Side-chain swaps in a nanobody against a Legionellales methyltransferase

The starting design was a 123-residue nanobody modelled against a SAM-dependent methyltransferase from a Legionellales bacterium, with CDR2 supplying much of the interface. All structures and binding outcomes here were computed predictions, not measurements.

Target: MSKFSWGWGHSFKNYLLMFDLQDNELQEPILDVAAGASSFNAEMHGRGYYVVSADPLYALSMPDLKLKIDRMGQTLRQWIEQHKAQFLLRDKAAFEDLIAKQKAMANIFIQDFQEGVYAKRYVADPLPNLSFSHAQYALALCANFLFDGPYAKDMDFQLKAILEMCRVAREVRIFPLLDDSGEVSQHVAPLMAVLQSKNYGVEIREVPFHLQKNGNAMLRVWSNECQL

Starting design: QVKLEESGGGSVQAGGSLRLSCAASGHTSNAWGMGWFRQVPGKEREGVARIFIGGGATWYADSVRDRFTISQDNAKNTVYLQMNSLKLEDTAIYYCTLRAFPSRSSPLSIEVWGQGTQVTVSS

Co-folded model of the target and the binder:
């Protein structure tokens, strides 16, 4: 079992802060990649916005999905307890509140899932192979996936994943940039250099979300050709 | 540049059905969304149903969920609104809308509105 699974569930409010989302950006179609059990899709949908979520998790039956989400939540709790020094949690109450909120977000996702699949808001696509057309989305968001866990040491996969997201969206945002040690991944700088050499714009931007000590920045990637 | 032509409005008794159509013509290559808004005179426009052209993802207002269905015919650049089990409160002017990304020939974000079609539900 990996030290950190893909299993962070984040709310709409967290996504706004993690990705510095502005009101005008919410009005355009957004792809949430490796979205897991986040409630972002359900909450955006309830507000009348266009969001599609992509994650191979969505191919599971409902019983297997519920079991997987429960295990992911247990793994997250254990990981935070073992790595408290990486987190800006004031006390035990703040920690328990975080865990309770994660469970509440996952329940919102579960309640929405069947309707969302019927409405084509959830697609069982894995990175780096998405089933979408070129520039189909304004933004692709990738939370808590790319730089930690099973792909943390695989820069070739990370590059392929970023390029695929850039194919289907006009801009890509990735948060956080931390590896399993809680430090900025050593791959971030080389990836930015390679992307720049391929005529992509890149930026590390400080964001208002700050749960992990070094995790308050996102990577933005956009094609200079697609901006026009 | 983009023109929307609505059709299918009219009068119907409560419990009845109508089907609205909206055909888009002109420069539609950057279109990503189409949908319907409605307006009762003296009130703000409200969203009714929307469809994401690329993937077919749909959205419905709570007041019409399970009674209205939005669909698209990509070959004709047309969206439809099937309205079933119509109620008196569905009486409004229905506007088709189209959203598109900016392009070199259209550098501003585009939201296009049709002229509207009247739907009247009587008891």
């Amino acid at each position: 079992m990996s030290k950190f699974s893909w299993g962070w569930g984040h709310s709409f409010k967290n996504y706004l802060l993690m990705f510095d989302l502005q009101d005008n950006e919410l009005q355009e179609p957004i792809l949430d990649v490796a979205a897991g059990a986040s409630s972002f899709n359900a909450e955006m949908h309830g507000r009348g916005y266009y969001v599609v979520s992509a994650d191979p998790l969505y191919a599971l039956s409902m019983p297997d999905l519920k079991l997987k989400i429960d295990r992911m939540g247990q793994t997250l709790r254990q990981w935070i307890e073992q790595h408290k020094a990486q987190f800006l949690l004031r006390d035990k109450a703040a920690f328990e509140d975080l865990i309770a909120k994660q469970k509440a977000m996952a329940n919102i996702f579960i309640q929405d899932f069947q309707e969302g699949v019927y409405a084509k808001r959830y697609v069982a696509d894995p990175l780096p192979n998405l089933s979408f057309s070129h520039a189909q989305y304004a933004l692709a968001l990738c939370a808590n996936f790319l730089f930690d866990g099973p792909y943390a040491k695989d820069m070739d996969f990370q590059l392929k994943a970023i390029l695929e997201m850039c194919r289907v969206a006009r801009e890509v945002r990735i948060f956080p940039l931390l590896d399993d040690s809680g430090e900025v991944s050593q791959h971030v700088a080389p990836l930015m250099a390679v992307l720049q050499s391929k005529n992509y714009g890149v930026e590390i931007r400080e964001v208002p979300f700050h749960l992990q000590k070094n995790g308050n920045a996102m990577l933005r990637v956009w094609s200079n050709e697609c901006q026009l | 540049q983009v023109k929307l032509e609505e059709s299918g409005g009219g009068s119907v008794q409560a419990g009845g059905s109508l089907r609205l159509s909206c055909a888009a013509s002109g420069h539609t290559s950057n279109a990503w969304g189409m949908g319907w808004f409605r307006q009762v005179p003296g009130k703000e426009r409200e969203g009714v149903a929307r469809i994401f052209i690329g993937g077919g993802a749909t959205w419905y207002a709570d007041s019409v969920r399970d009674r209205f269905t939005i669909s698209q015919d990509n070959a004709k650049n047309t969206v439809y609104l099937q309205m079933n089990s119509l109620k008196l409160e569905d009486t409004a002017i229905y506007y088709c809308t189209l959203r598109a990304f900016p392009s070199r020939s259209s550098p501003l974000s585009i939201e296009v509105w049709g002229q509207g079609t009247q739907v009247t539900v009587s008891s």

Numbering is sequential along each chain and follows no antibody scheme. Binder Trp32, Phe52 and Phe101 gathered around target Pro29, while binder Arg50 and Trp59 hydrogen-bonded to the backbone of target Gly48 and His45, respectively. Binder Thr58 paired backbones with target Ala119, and framework Arg65 formed a salt bridge with target Glu115.

The first design changed phenylalanine 52 and threonine 58 to serine. Phe52 had rested against target Pro29, Tyr50, Val52, Gln136 and Tyr137, and Thr58 had bonded to Ala119. Predicted binding deteriorated sharply. The variant could not be placed reliably, perhaps because serine left a largely hydrophobic patch uncovered, though the swaps were not separated.

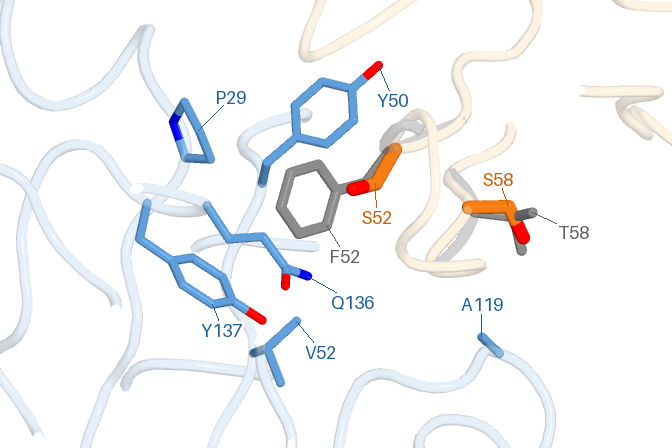
Serines 52 and 58 overlaid on the earlier pose near target Tyr50 and Ala119, with old side chains gray, new ones orange and target residues blue. Here and below, any dashes link polar atoms that lie close in one sampled model; the discussion ignores those that don't recur across predictions.

The next design changed phenylalanine 52 to arginine and glycine 55 to valine. Phe52 had covered the patch around target Tyr50, while Gly55 had grazed target Lys120 and Gln136. Modelling suggested much poorer binding. No dependable pose emerged; a charge on that patch may have been costly, but the valine could also have contributed.

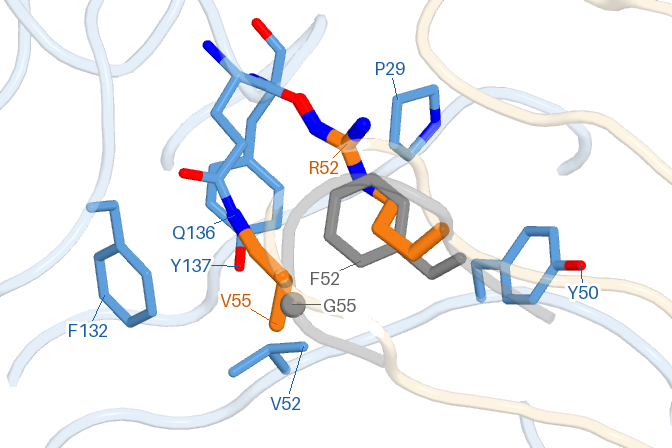
Arginine 52 and valine 55 with target Tyr50, Val52 and Phe132.

Glycine 33 to aspartate, phenylalanine 101 to leucine and arginine 104 to serine came together. Gly33 had lacked a steady partner, Phe101 had lain against target Pro29, Ala138 and Arg170, and Arg104 had brushed target Leu228. The prediction strongly favored the working design, still the starting sequence. The variant's placement was uncertain, and losing the aromatic ring was only one possible cause.

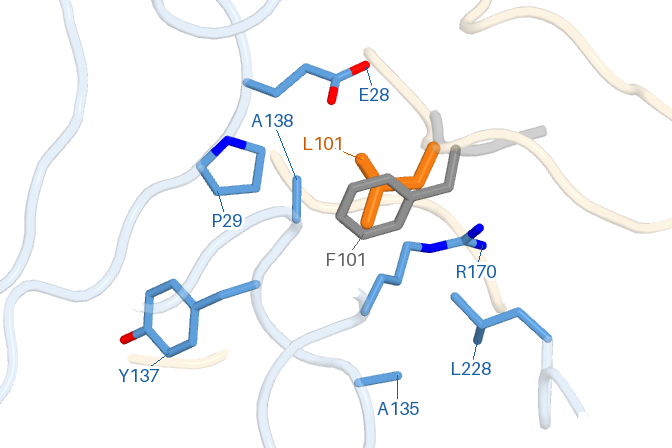
Phenylalanine 101 to leucine, near target Pro29, Ala138 and Arg170.

Tryptophan 59 to valine replaced a CDR2 residue that had touched target His45 and Gly48 and bonded to the His45 backbone. The swap was expected to lower binding greatly. The model found no convincing arrangement, plausibly because valine offers neither the indole's broad face nor its hydrogen-bond donor.

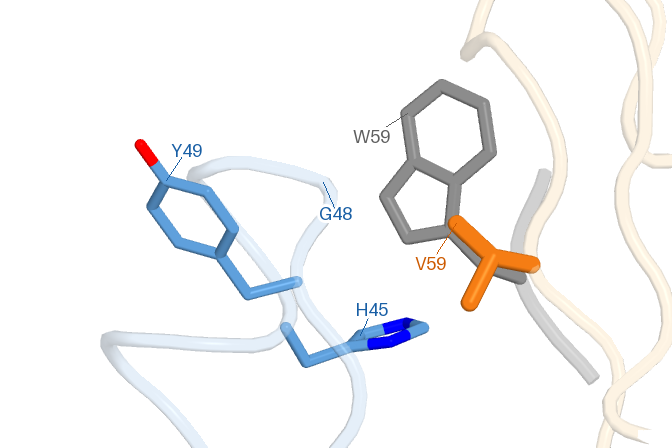
Tryptophan 59 to valine, near target His45, Gly48 and Tyr49.

Threonine 58 to isoleucine altered the CDR2 residue paired with target Ala119, which lies in a helix. In the model, this appeared to impair binding. The backbone hydrogen bond survived, so the contacts did not explain the decline.

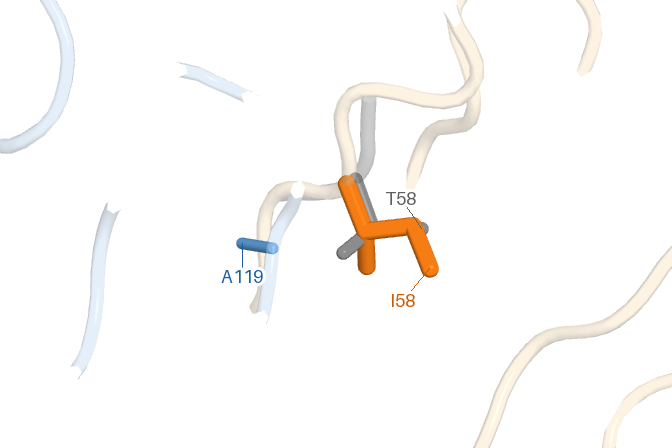
Threonine 58 to isoleucine, beside target Ala119.

Another design changed tryptophan 32 to phenylalanine and phenylalanine 52 to leucine. Both old rings had touched target Pro29 and Tyr50, with Trp32 also reaching target Glu28. Predicted binding was superior, and this became the working design. Phe32 kept the same partners, Leu52 met target Pro29, Tyr50 and Tyr137, and binder Ser109 gained a hydrogen bond to target Glu28. A nonaromatic hydrophobic residue apparently sufficed at 52, although neither swap could be credited alone.

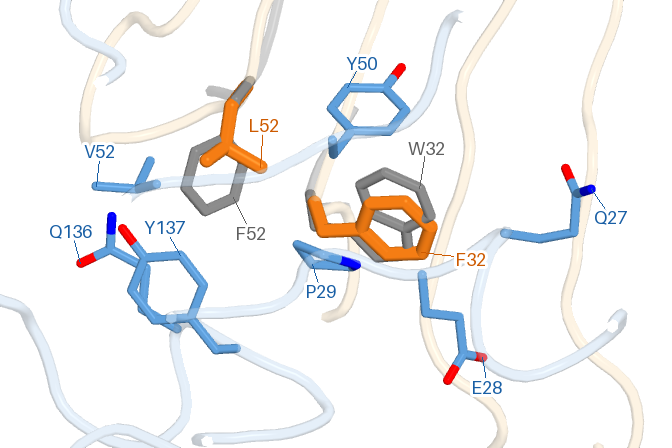
Phenylalanine 32 and leucine 52 with target Glu28, Pro29, Tyr50 and Tyr137.

Arginine 50 to valine followed in CDR2. The arginine had bonded to the backbone of target Gly48 and leaned on target Tyr50. Relative to the working design, computed binding fell steeply. No trustworthy pose remained, probably because the short, nonpolar valine could reproduce neither the reach nor the hydrogen bond.

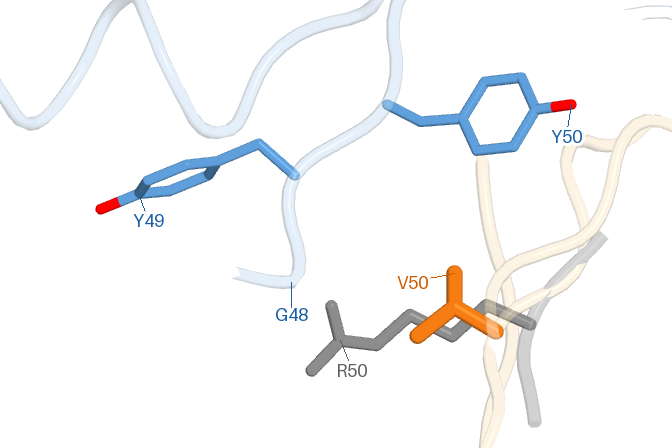
Arginine 50 to valine, near target Gly48, Tyr49 and Tyr50.

Alanine 57 to proline changed a CDR2 residue that had only skimmed target Val52, Ala119, Lys120 and Arg121. The calculation suggested poorer binding. Proline sat more firmly against target Val52, Lys120 and Arg121, so the cost may have come from its constrained backbone or missing amide hydrogen.

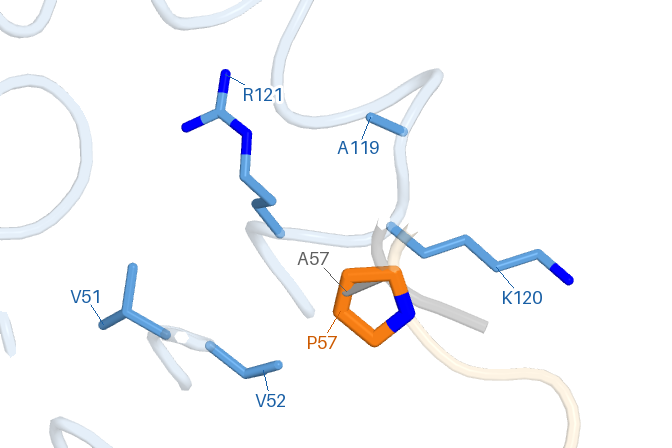
Alanine 57 to proline, near target Val52, Lys120 and Arg121.

Glycine 55 to tyrosine put a large side chain where CDR2 had made only glancing contact with target Lys120 and Gln136. The predicted advantage went to the variant, which was carried forward. Tyr55 lay against target Val52, Lys120 and Phe132. Its backbone hydrogen-bonded to target Lys120 and Gln136, and its hydroxyl to the Lys120 backbone. Binder Ile53 also gained a backbone bond to target Gln136. The ring likely covered unused nonpolar surface while the hydroxyl anchored it.

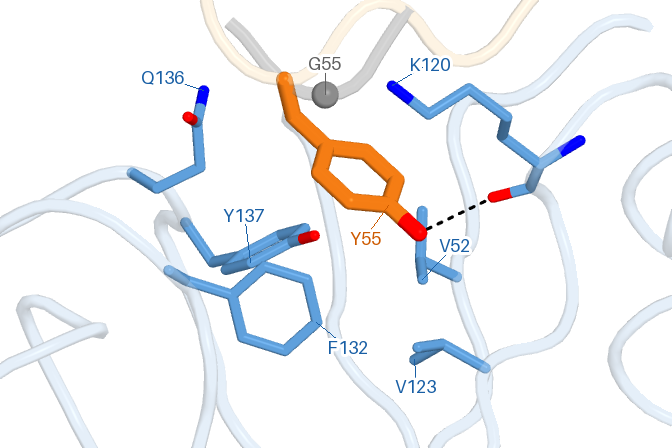
Glycine 55 to tyrosine, with target Val52, Lys120, Phe132 and Gln136.

Phenylalanine 32 to tryptophan, a reversion, was combined with arginine 104 to leucine. Phe32 had contacted target Glu28, Pro29 and Tyr50, while Arg104 had scarcely reached target Leu228. The pair was predicted to raise binding, and both were kept. Trp32 rested on target Pro29 and Tyr50, and the Leu104 backbone bonded to target Arg170. Binder Arg99 gained a salt bridge with target Glu28, and binder Arg50 moved its hydrogen bond from target Gly48 to Tyr50. Removing a positive charge near target Arg170 may have helped, but that swap was not isolated.

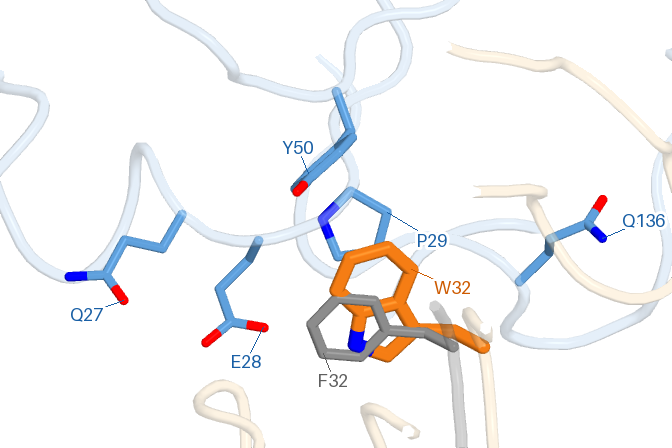
Phenylalanine 32 to tryptophan, near target Glu28, Pro29 and Tyr50.

Next came threonine 58 to aspartate, tryptophan 59 to glutamate and serine 109 to asparagine. Thr58 had bonded to target Ala119 and Ser109 to target Glu28, while Trp59 by then bonded to the target's Tyr49 backbone and touched its Tyr50 and Arg121. Modelled binding was severely impaired. The binder had no well-defined placement. Losing the indole was a plausible cause, given the valine result, though any of the swaps could have mattered.

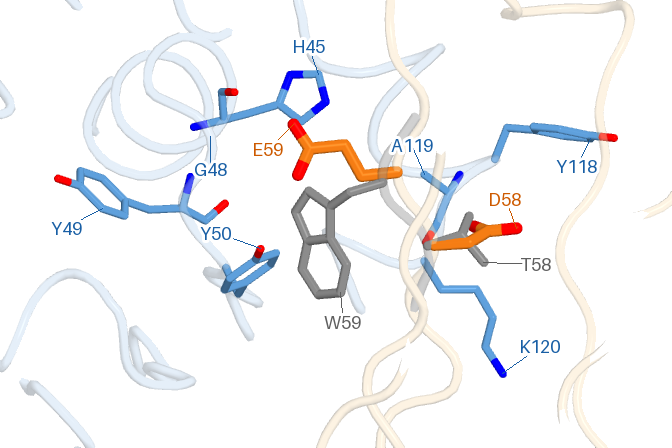
Aspartate 58 and glutamate 59 overlaid on the earlier pose near target Tyr49, Tyr50 and Ala119.

Tryptophan 32 to valine shrank the CDR1 side chain lying over target Pro29 and Tyr50. Its predicted binding was far inferior to the working design's. Val32 found no lasting partner and the pose shifted, breaking the salt bridges to target Glu28 and Glu115 and the bond from binder Arg50 to target Tyr50. Since phenylalanine had also served here, an aromatic ring probably helped seat the whole binder.

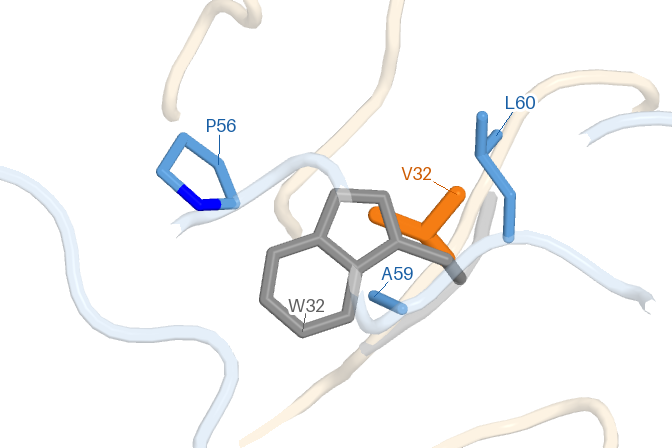
Tryptophan 32 to valine, with the old binder overlaid on the new pose near target Pro56, Ala59 and Leu60.

Threonine 58 to serine was paired with phenylalanine 101 to tyrosine. The old residues had engaged target Ala119 and the target's Pro29, Ala138 and Arg170 patch, respectively. Computed binding worsened greatly. Those contacts persisted, and Tyr101 added hydrogen bonds to the backbone of target Gln136 and Ala138, so the contacts left the result unexplained. Burying a hydroxyl or losing threonine's methyl might have been responsible.

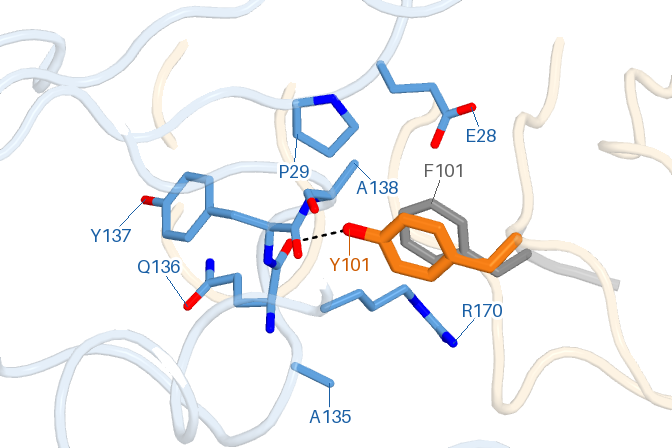
Phenylalanine 101 to tyrosine, with target Pro29, Gln136, Ala138 and Arg170.

A CDR3 design changed proline 102 to leucine, proline 107 to threonine and leucine 108 to arginine. Pro102 had made no consistent contact, Pro107 had grazed target Glu28 and Ala138, and Leu108 had rested on target Asn24 and Glu28. Modelling suggested better binding, and all three were kept. Thr107 settled against target Ala138 and Arg170, and binder Ser106 gained a backbone bond to that arginine. Leu102 still lacked a steady partner, and Arg108 only brushed the target. Removing the prolines may have let the loop fit more closely, though individual contributions were unknown.

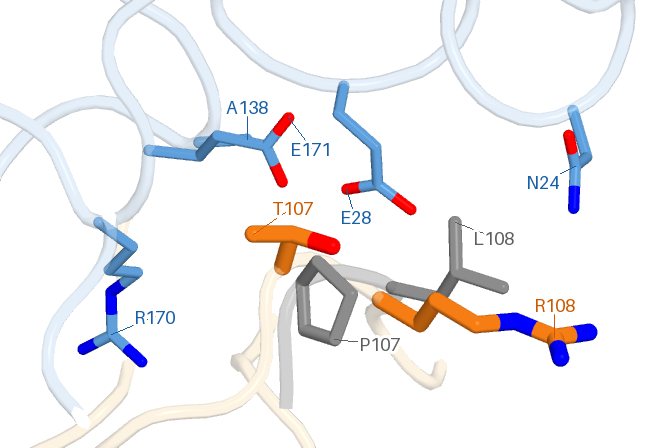
Threonine 107 and arginine 108 with target Asn24, Glu28, Ala138 and Arg170.

That design was the best overall, with a confidently modelled interface and far better predicted binding than the start. It carried Leu52, Tyr55, Leu102, Leu104, Thr107 and Arg108, with Trp32 restored.

Final design: QVKLEESGGGSVQAGGSLRLSCAASGHTSNAWGMGWFRQVPGKEREGVARILIGYGATWYADSVRDRFTISQDNAKNTVYLQMNSLKLEDTAIYYCTLRAFLSLSSTRSIEVWGQGTQVTVSS

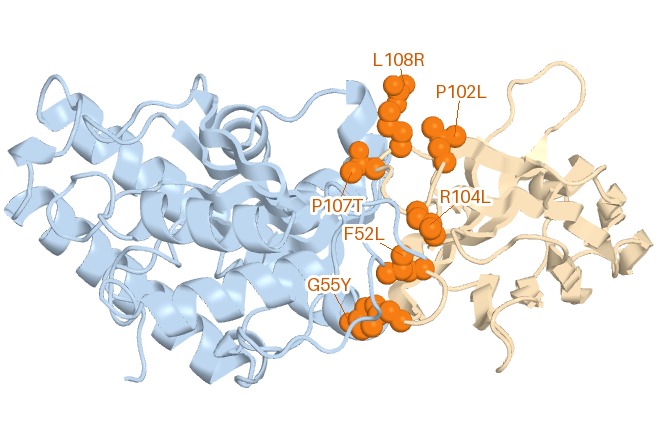
The final complex, with the target pale blue, the binder pale orange and side chains that differ from the start as orange spheres.

Against this target, the predictions favored an aromatic ring at binder position 32 over target Pro29 and Tyr50, a hydrophobic residue at 52, and tyrosine at 55 reaching target Val52, Lys120 and Phe132. They favored keeping binder Arg50 and Trp59, which combined packing with hydrogen bonding, along with Thr58 and, less certainly, Phe101. The best model also presented CDR3 backbone to target Arg170 and paired binder Arg65 and Arg99 with target Glu115 and Glu28. The predictions disfavored valine at binder positions 32, 50 and 59, proline at 57 and isoleucine at 58. Polar or charged replacements at 52, 58 and 59 also fared badly, though each was tried only alongside other swaps.